Client: The target is immunity protein 35 of a polymorphic toxin system, from Nocardia: MSESESTEHSGGDLRLARVYDARDRRGLPIIDRPPVDPQLHEALLTYLEAAPVVLAARSLDIDEFAPDDRDVPMNYRTDGTWIWSGSVPHYLRKHGLPPEPGLVDHIRARDFQLPEVDEHTKDRAVSVITGP

The starting nanobody is: QVQLVESGGGLVQPGGSLRLSCAASGSISSFNYVGWYRQAPGEQRESVASMTRSGSTYYADSVKGRFTISRDNAKNTVALQMNSLKPEDTAVYYCHALRLRRGRSQQYWGQGTQVTVSS

The two are predicted to dock like this:
Amino acid sequence: MSESESTEHSGGDLRLARVYDARDRRGLPIIDRPPVDPQLHEALLTYLEAAPVVLAARSLDIDEFAPDDRDVPMNYRTDGTWIWSGSVPHYLRKHGLPPEPGLVDHIRARDFQLPEVDEHTKDRAVSVITGP
Amino acid sequence: QVQLVESGGGLVQPGGSLRLSCAASGSISSFNYVGWYRQAPGEQRESVASMTRSGSTYYADSVKGRFTISRDNAKNTVALQMNSLKPEDTAVYYCHALRLRRGRSQQYWGQGTQVTVSS
């Protein structure tokens, strides 16, 4: 029996991370976030890419910062508190785009340790992604 | 293509000051980030100070209150004023710039300038 089974999951609202902060009047992304410290880069990517996938398509998406490349994972992952698209770790690795600061702070507060995520929470995550 | 060239490094005693300057060969006004990183021998590169396009600044905890980043878009320069220097500030300091826009990702690094804090 694991001591973490009943105390590690979130029963509240899951937060969907934004890929960037906004778009300006020309539709260009606005990014006004702290940069990721290089010393945290690999640990952050490991966490973001190891969390369970809750929704996925078989194809890859076009990289909006390198549109000749079709290499962006079309999936979503959750750690039971946050939800993020596969573009988040992809754009961090390839382009240095920092994830949403609240998500970064959350991962740091967990000392980069992924919790277990139960099936009910994964189903809730899908409902958040797909909308009402 | 933008080139970044740092200047202003050198040897300084503890408690002293230095001003690093980074000259860009092109416009830096549209960059999402301009900033300074440093690397001591045998260590990973770390962020020191950065400034966003909107002017928000971010500093490493170890330098907060002692270092100030500034930018001059008309001269295409980025500066780092370093006060109250300590031996642990000894490192190679690198200028960095990042621009993310639709259809293009551009990241530039300078060659680095040595800062040595020693009596």
């Amino acid at each position: 029996m694991s001591e973490s089974e009943s105390t590690e999951h979130s029963g509240g609202d899951l937060r969907l991370a934004r890929v960037y902060d906004a778009r300006d009047r020309r539709g260009l992304p606005i990014i006004d976030r702290p940069p990721v410290d290089p010393q945290l880069h690999e640990a952050l990517l490991t966490y973001l890419e190891a969390a369970p996938v809750v929704l996925a398509a078989r194809s890859l998406d076009i990289d909006e910062f390198a549109p000749d490349d079709r290499d962006v994972p079309m999936n979503y992952r959750t750690d039971g508190t946050w939800i993020w698209s596969g573009s988040v770790p992809h754009y961090l690795r390839k382009h240095g785009l920092p994830p949403e600061p609240g998500l970064v702070d959350h991962i740091r507060a967990r000392d980069f340790q992924l919790p277990e995520v139960d099936e009910h929470t994964k189903d809730r995550a899908v409902s958040v992604i797909t909308g009402p | 293509q933008v080139q970044l060239v740092e200047s202003g490094g050198g040897l300084v005693q503890p408690g002293g000051s230095l001003r690093l300057s980074c000259a860009a060969s092109g416009s830096i006004s549209s960059f999402n980030y301009v900033g300074w990183y440093r690397q001591a021998p045998g260590e990973q590169r770390e962020s020191v100070a950065s400034m966003t396009r909107s002017g928000s600044t971010y500093y490493a905890d170890s330098v907060k209150g002692r270092f100030t980043i500034s930018r001059d878009n008309a001269k295409n320069t980025v500066a780092l004023q370093m006060n109250s220097l300590k031996p642990e500030d000894t490192a190679v300091y690198y200028c960095h710039a990042l621009r993310l826009r639709r259809g293009r990702s551009q990241q530039y690094w300078g060659q680095g300038t040595q800062v040595t804090v020693s009596s």

Consultant: All the structures and effects we discuss are computed predictions, plausible but not verified by measurement.

Client: What do S56T and L98N do to the binder?

Consultant: S56 in CDR2 hydrogen-bonds to target D32, while L98 in CDR3 only grazes target H95 and G96. This mutant is predicted to bind far worse. It has no reliable placement on the target, and neither change can be blamed alone.

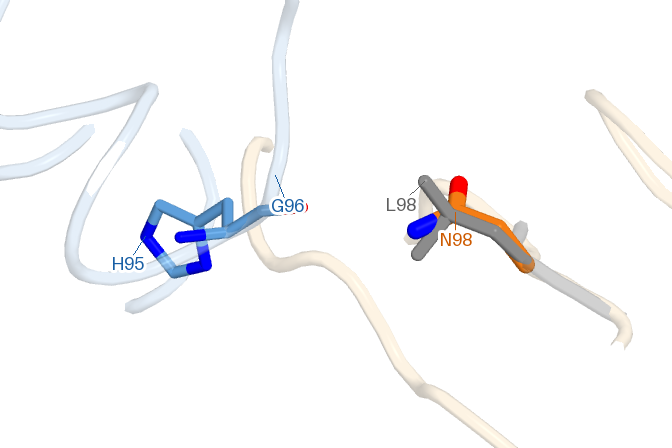
L98N overlaid on the template's pose near H95 and G96, with the old side chain gray, the new one orange and target residues blue. In every panel, a dashed line is a polar contact in that particular model; a bond that most other predictions lack is treated as absent in the text.

Client: What about Y33W with L100Y?

Consultant: Y33 in CDR1 lies against target I31, R33, P35 and P98 and hydrogen-bonds to that arginine's backbone. L100 in CDR3 touches target F65, H95 and L97. The pair is predicted to diminish binding sharply, leaving no dependable pose. Either larger side chain might crowd the interface.

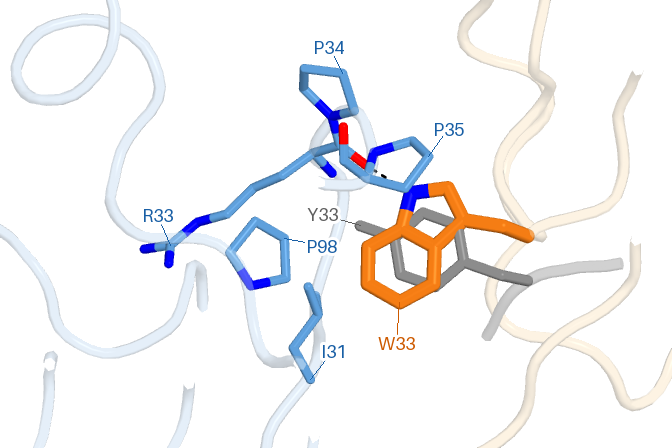
Y33W beside target I31, R33, P35 and P98.

Client: And Y33D with S50M?

Consultant: S50 in CDR2 shares target P35 with the binder's Y33. The mutant is predicted to bind much worse, with no convincing complex. Aspartate probably suits the greasy isoleucine and prolines poorly, though methionine's bulk may also matter.

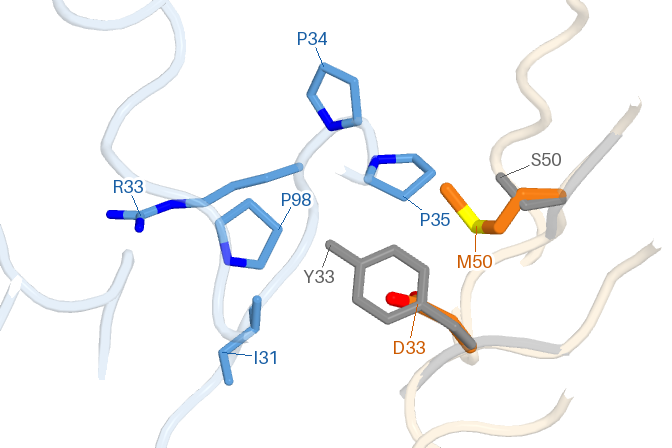
Y33D and S50M overlaid on the template's pose near target I31, P35 and P98.

Client: How does Y33F with Y58I fare?

Consultant: Besides Y33, this replaces the CDR2 tyrosine resting along target R33, P34 and P35. It is predicted to diminish binding greatly, and the pose becomes uncertain. Losing the hydroxyl at binder position 33 or the ring at 58 could be responsible.

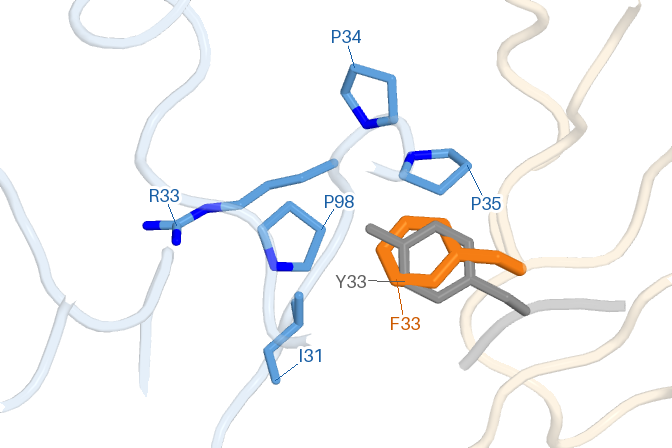
Y33F among target I31, R33, P35 and P98.

Client: Suppose Y58T comes with S105L?

Consultant: Y58 covers the target's R33 to P35 stretch, and S105 in CDR3 touches and hydrogen-bonds to target H95. The mutant is predicted to bind far worse. No clear pose emerges, perhaps because threonine covers less surface and leucine's side chain cannot hydrogen-bond.

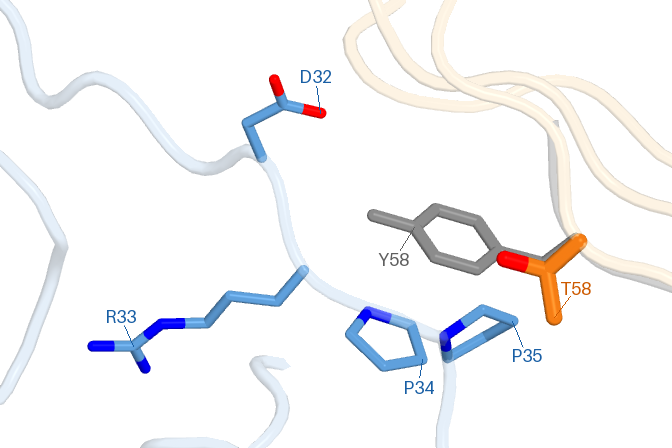
Y58T overlaid on the template's pose near target R33, P34 and P35.

Client: What happens with Y33R and Y58W?

Consultant: Both tyrosines touch target R33 and P35. Replacing them is predicted to diminish binding severely, with no trustworthy arrangement. The new arginine may be repelled by target R33, or tryptophan may be too wide.

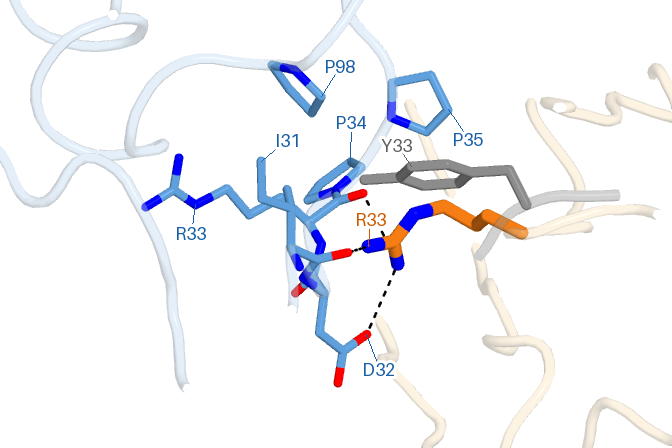
Y33R near target I31, D32, R33 and P35.

Client: And S105G alone?

Consultant: This removes the side chain that hydrogen-bonds to target H95. The mutant is predicted to bind far worse and lacks a settled pose. The serine probably helps anchor CDR3, and glycine may also loosen the loop.

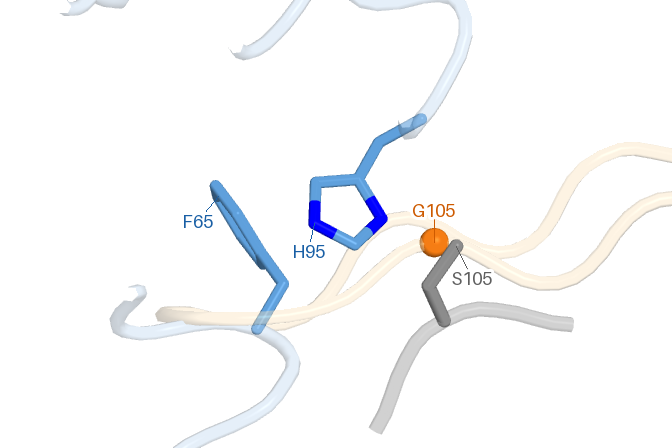
S105G overlaid on the template's pose near target F65 and H95.

Client: What of Y58K with S105T?

Consultant: The old residues meet the target's R33 to P35 stretch and H95, respectively. These changes are predicted to diminish binding heavily, and the binder cannot be placed reliably. Threonine keeps a hydroxyl, so I suspect the lost ring, but its extra methyl could also interfere.

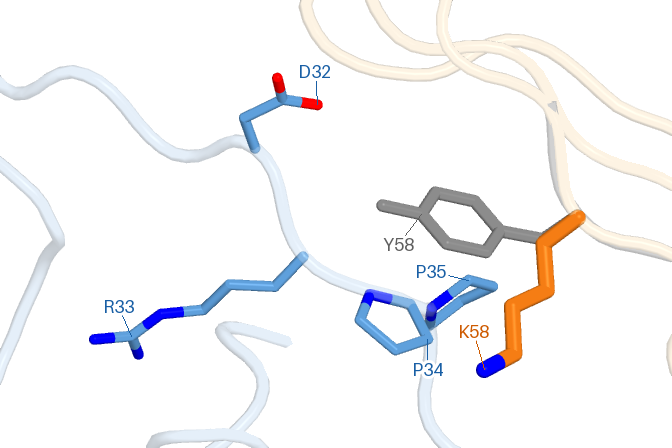
Y58K overlaid on the template's pose near target R33, P34 and P35.

Client: How about T52W and R102T?

Consultant: T52 in CDR2 touches and hydrogen-bonds to target D32, while R102 in CDR3 sits near the similarly charged target R23. The mutant is predicted to bind much worse, without a credible pose. Any relief of repulsion may be outweighed by putting a large ring in a small polar residue's place.

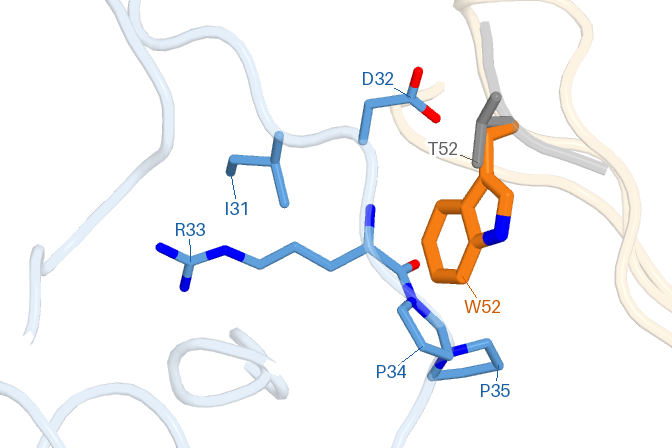
T52W overlaid on the template's pose near target D32 and R33.

Client: What does Y58F do by itself?

Consultant: It takes the hydroxyl off the ring lying on target R33, P34 and P35, and is predicted to boost binding. Phenylalanine keeps those contacts, suggesting that the ring does the work and the hydroxyl is unhelpful beside the prolines. This mutant replaces the starting design as the template.

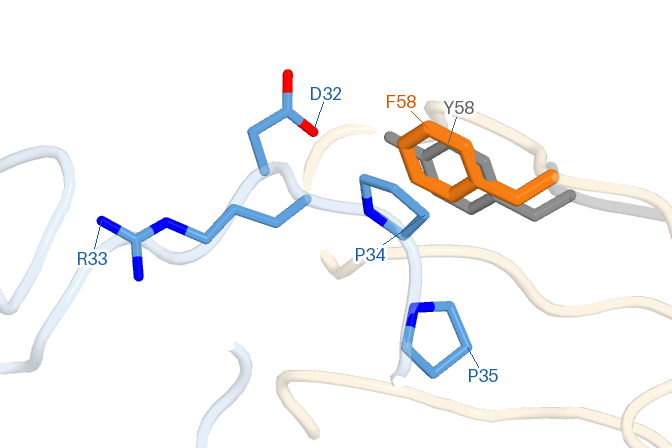
Y58F alongside target R33, P34 and P35.

Client: On that template, what about Y33W with S56Y?

Consultant: Y33 touches target I31, R33, P35 and P98, and S56 hydrogen-bonds to target D32. The mutant is predicted to bind worse. Tryptophan keeps the backbone hydrogen bond to target R33 but no longer packs against it, Y56 touches target D32 without a hydrogen bond, and binder F58 loses target P35. The added bulk probably disturbs the fit.

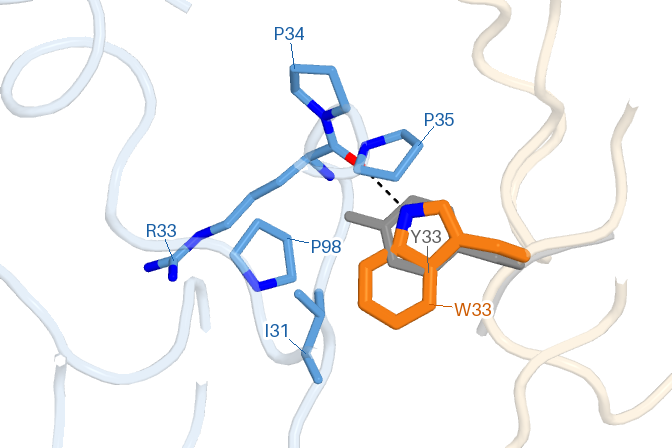
Y33W with target I31, R33, P35 and P98.

Client: And T52N with S54R?

Consultant: Both old CDR2 residues hydrogen-bond to target D32. The pair is predicted to diminish binding greatly. N52 bonds to the backbone of target D32 and R33, and binder R53 and R54 form salt bridges with that aspartate. Among other shifts, binder Y33 loses target I31. These contacts do not readily explain so large a drop.

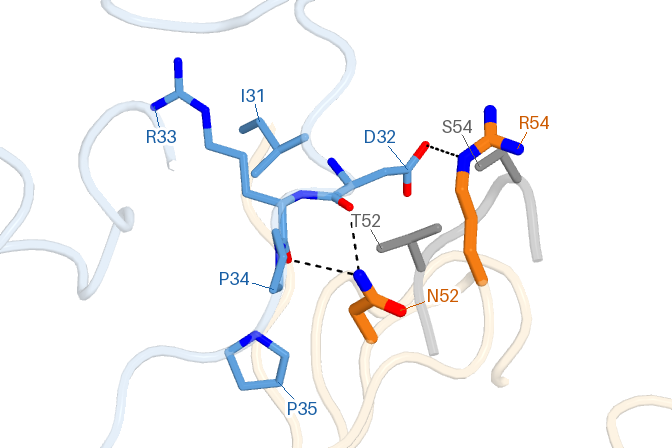
T52N and S54R near target I31, D32 and R33.

Client: What comes of Y33F with G103A?

Consultant: Y33 hydrogen-bonds to the backbone of target R33, and G103 in CDR3 pairs backbone to backbone with target E64. The mutant is predicted to bind far worse. A103 keeps its bond and touches target P67. F33 keeps its packing but loses the hydrogen bond, and binder F58 slips off target P35. The missing hydroxyl is a plausible cause, though alanine could also strain CDR3.

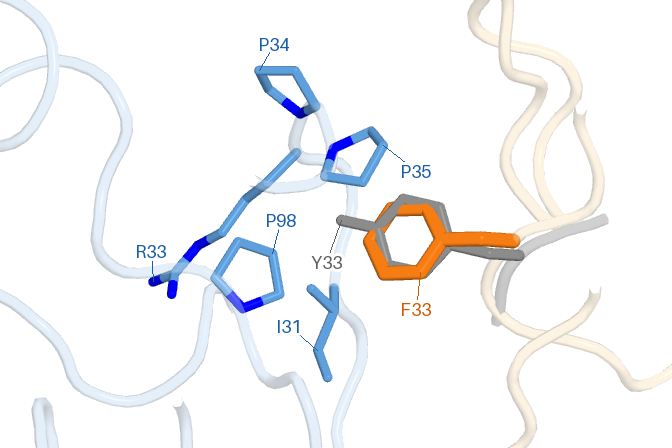
Y33F beside target I31, R33, P35 and P98.

Client: How do S54L and R99L fare?

Consultant: S54 hydrogen-bonds to target D32, while R99 in CDR3 has no consistent target contact. Together the changes are predicted to boost binding, and both join the template. L54 rests against target D32, and L99 makes no lasting contact either. The gain could come from added packing or an indirect effect on CDR3.

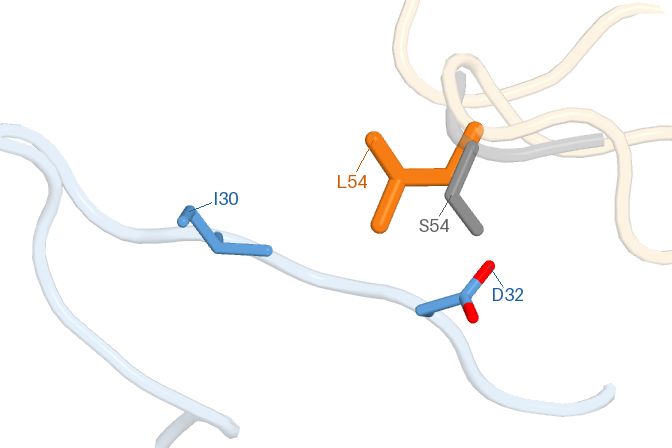
S54L near target I30 and D32.

Client: And N32I with L98N?

Consultant: Binder N32 in CDR1 only brushes target I31, as L98 does target H95 and G96. This mutant is predicted to bind better and becomes the template. I32 nestles against target I31, F65 and L97, and N98 hydrogen-bonds to the backbone of target H95. Binder L54 gains target I30, and R104 gains target A66 and a salt bridge to D69. Meanwhile, Y33 stops packing against target R33, and L100 leaves target F65 and H95.

Covering a hydrophobic patch and satisfying a backbone group may both help. L98N also appears in the poorly predicted mutant with S56T, so its own contribution is unclear.

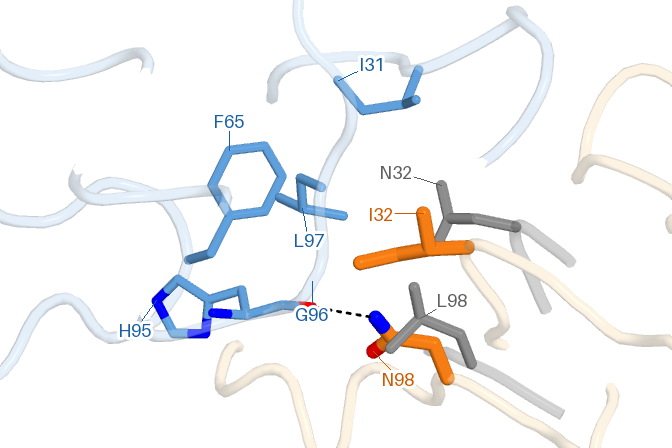
N32I and L98N with target I31, F65, H95 and L97.

Client: What about F58L?

Consultant: F58 lies along target R33, P34 and P35. Leucine there is predicted to diminish binding drastically, leaving no reliable pose. Hydrophobicity alone seems insufficient, probably because a flat ring stacks better against prolines.

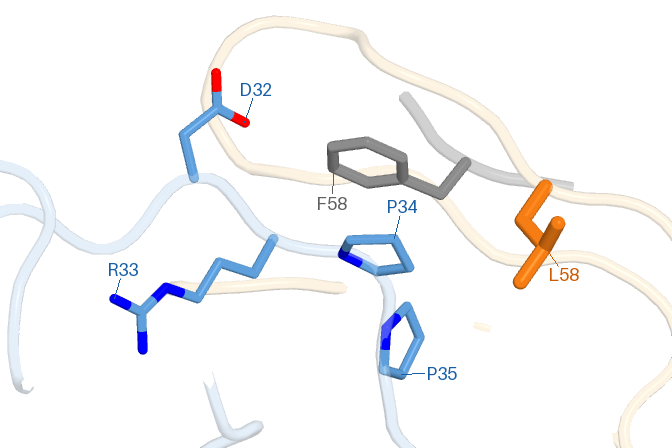
F58L beside target R33, P34 and P35.

Client: Which design comes out best overall?

Consultant: The template carrying N32I, S54L, Y58F, L98N and R99L is predicted to bind far better than the start, with a confidently modelled interface. Its sequence is: QVQLVESGGGLVQPGGSLRLSCAASGSISSFIYVGWYRQAPGEQRESVASMTRLGSTFYADSVKGRFTISRDNAKNTVALQMNSLKPEDTAVYYCHANLLRRGRSQQYWGQGTQVTVSS

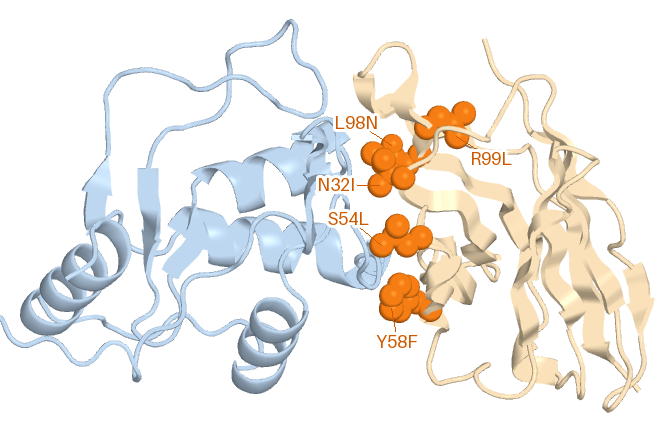
The final complex, with the target pale blue, the binder pale orange and side chains that differ from the start as orange spheres.

Client: So what does this target want from a binder?

Consultant: The predictions favor aromatic rings against the target's I31 to P35 loop: tyrosine at binder position 33, which also bonds to the backbone, and phenylalanine at 58. They favor keeping small hydroxyl residues, with T52 and S56 facing target D32 and S105 facing target H95. They also favor hydrophobic I32 by target I31, F65 and L97, L54 by target I30, and polar N98 at the backbone of target H95.

The evidence is cleanest at binder positions 58 and 105, since the others change only in pairs. The predictions argue against losing the ring at 58 or the serine at 105, replacing Y33, adding bulk at 50, 52 or 56, and assuming that extra salt bridges to target D32 ensure a gain.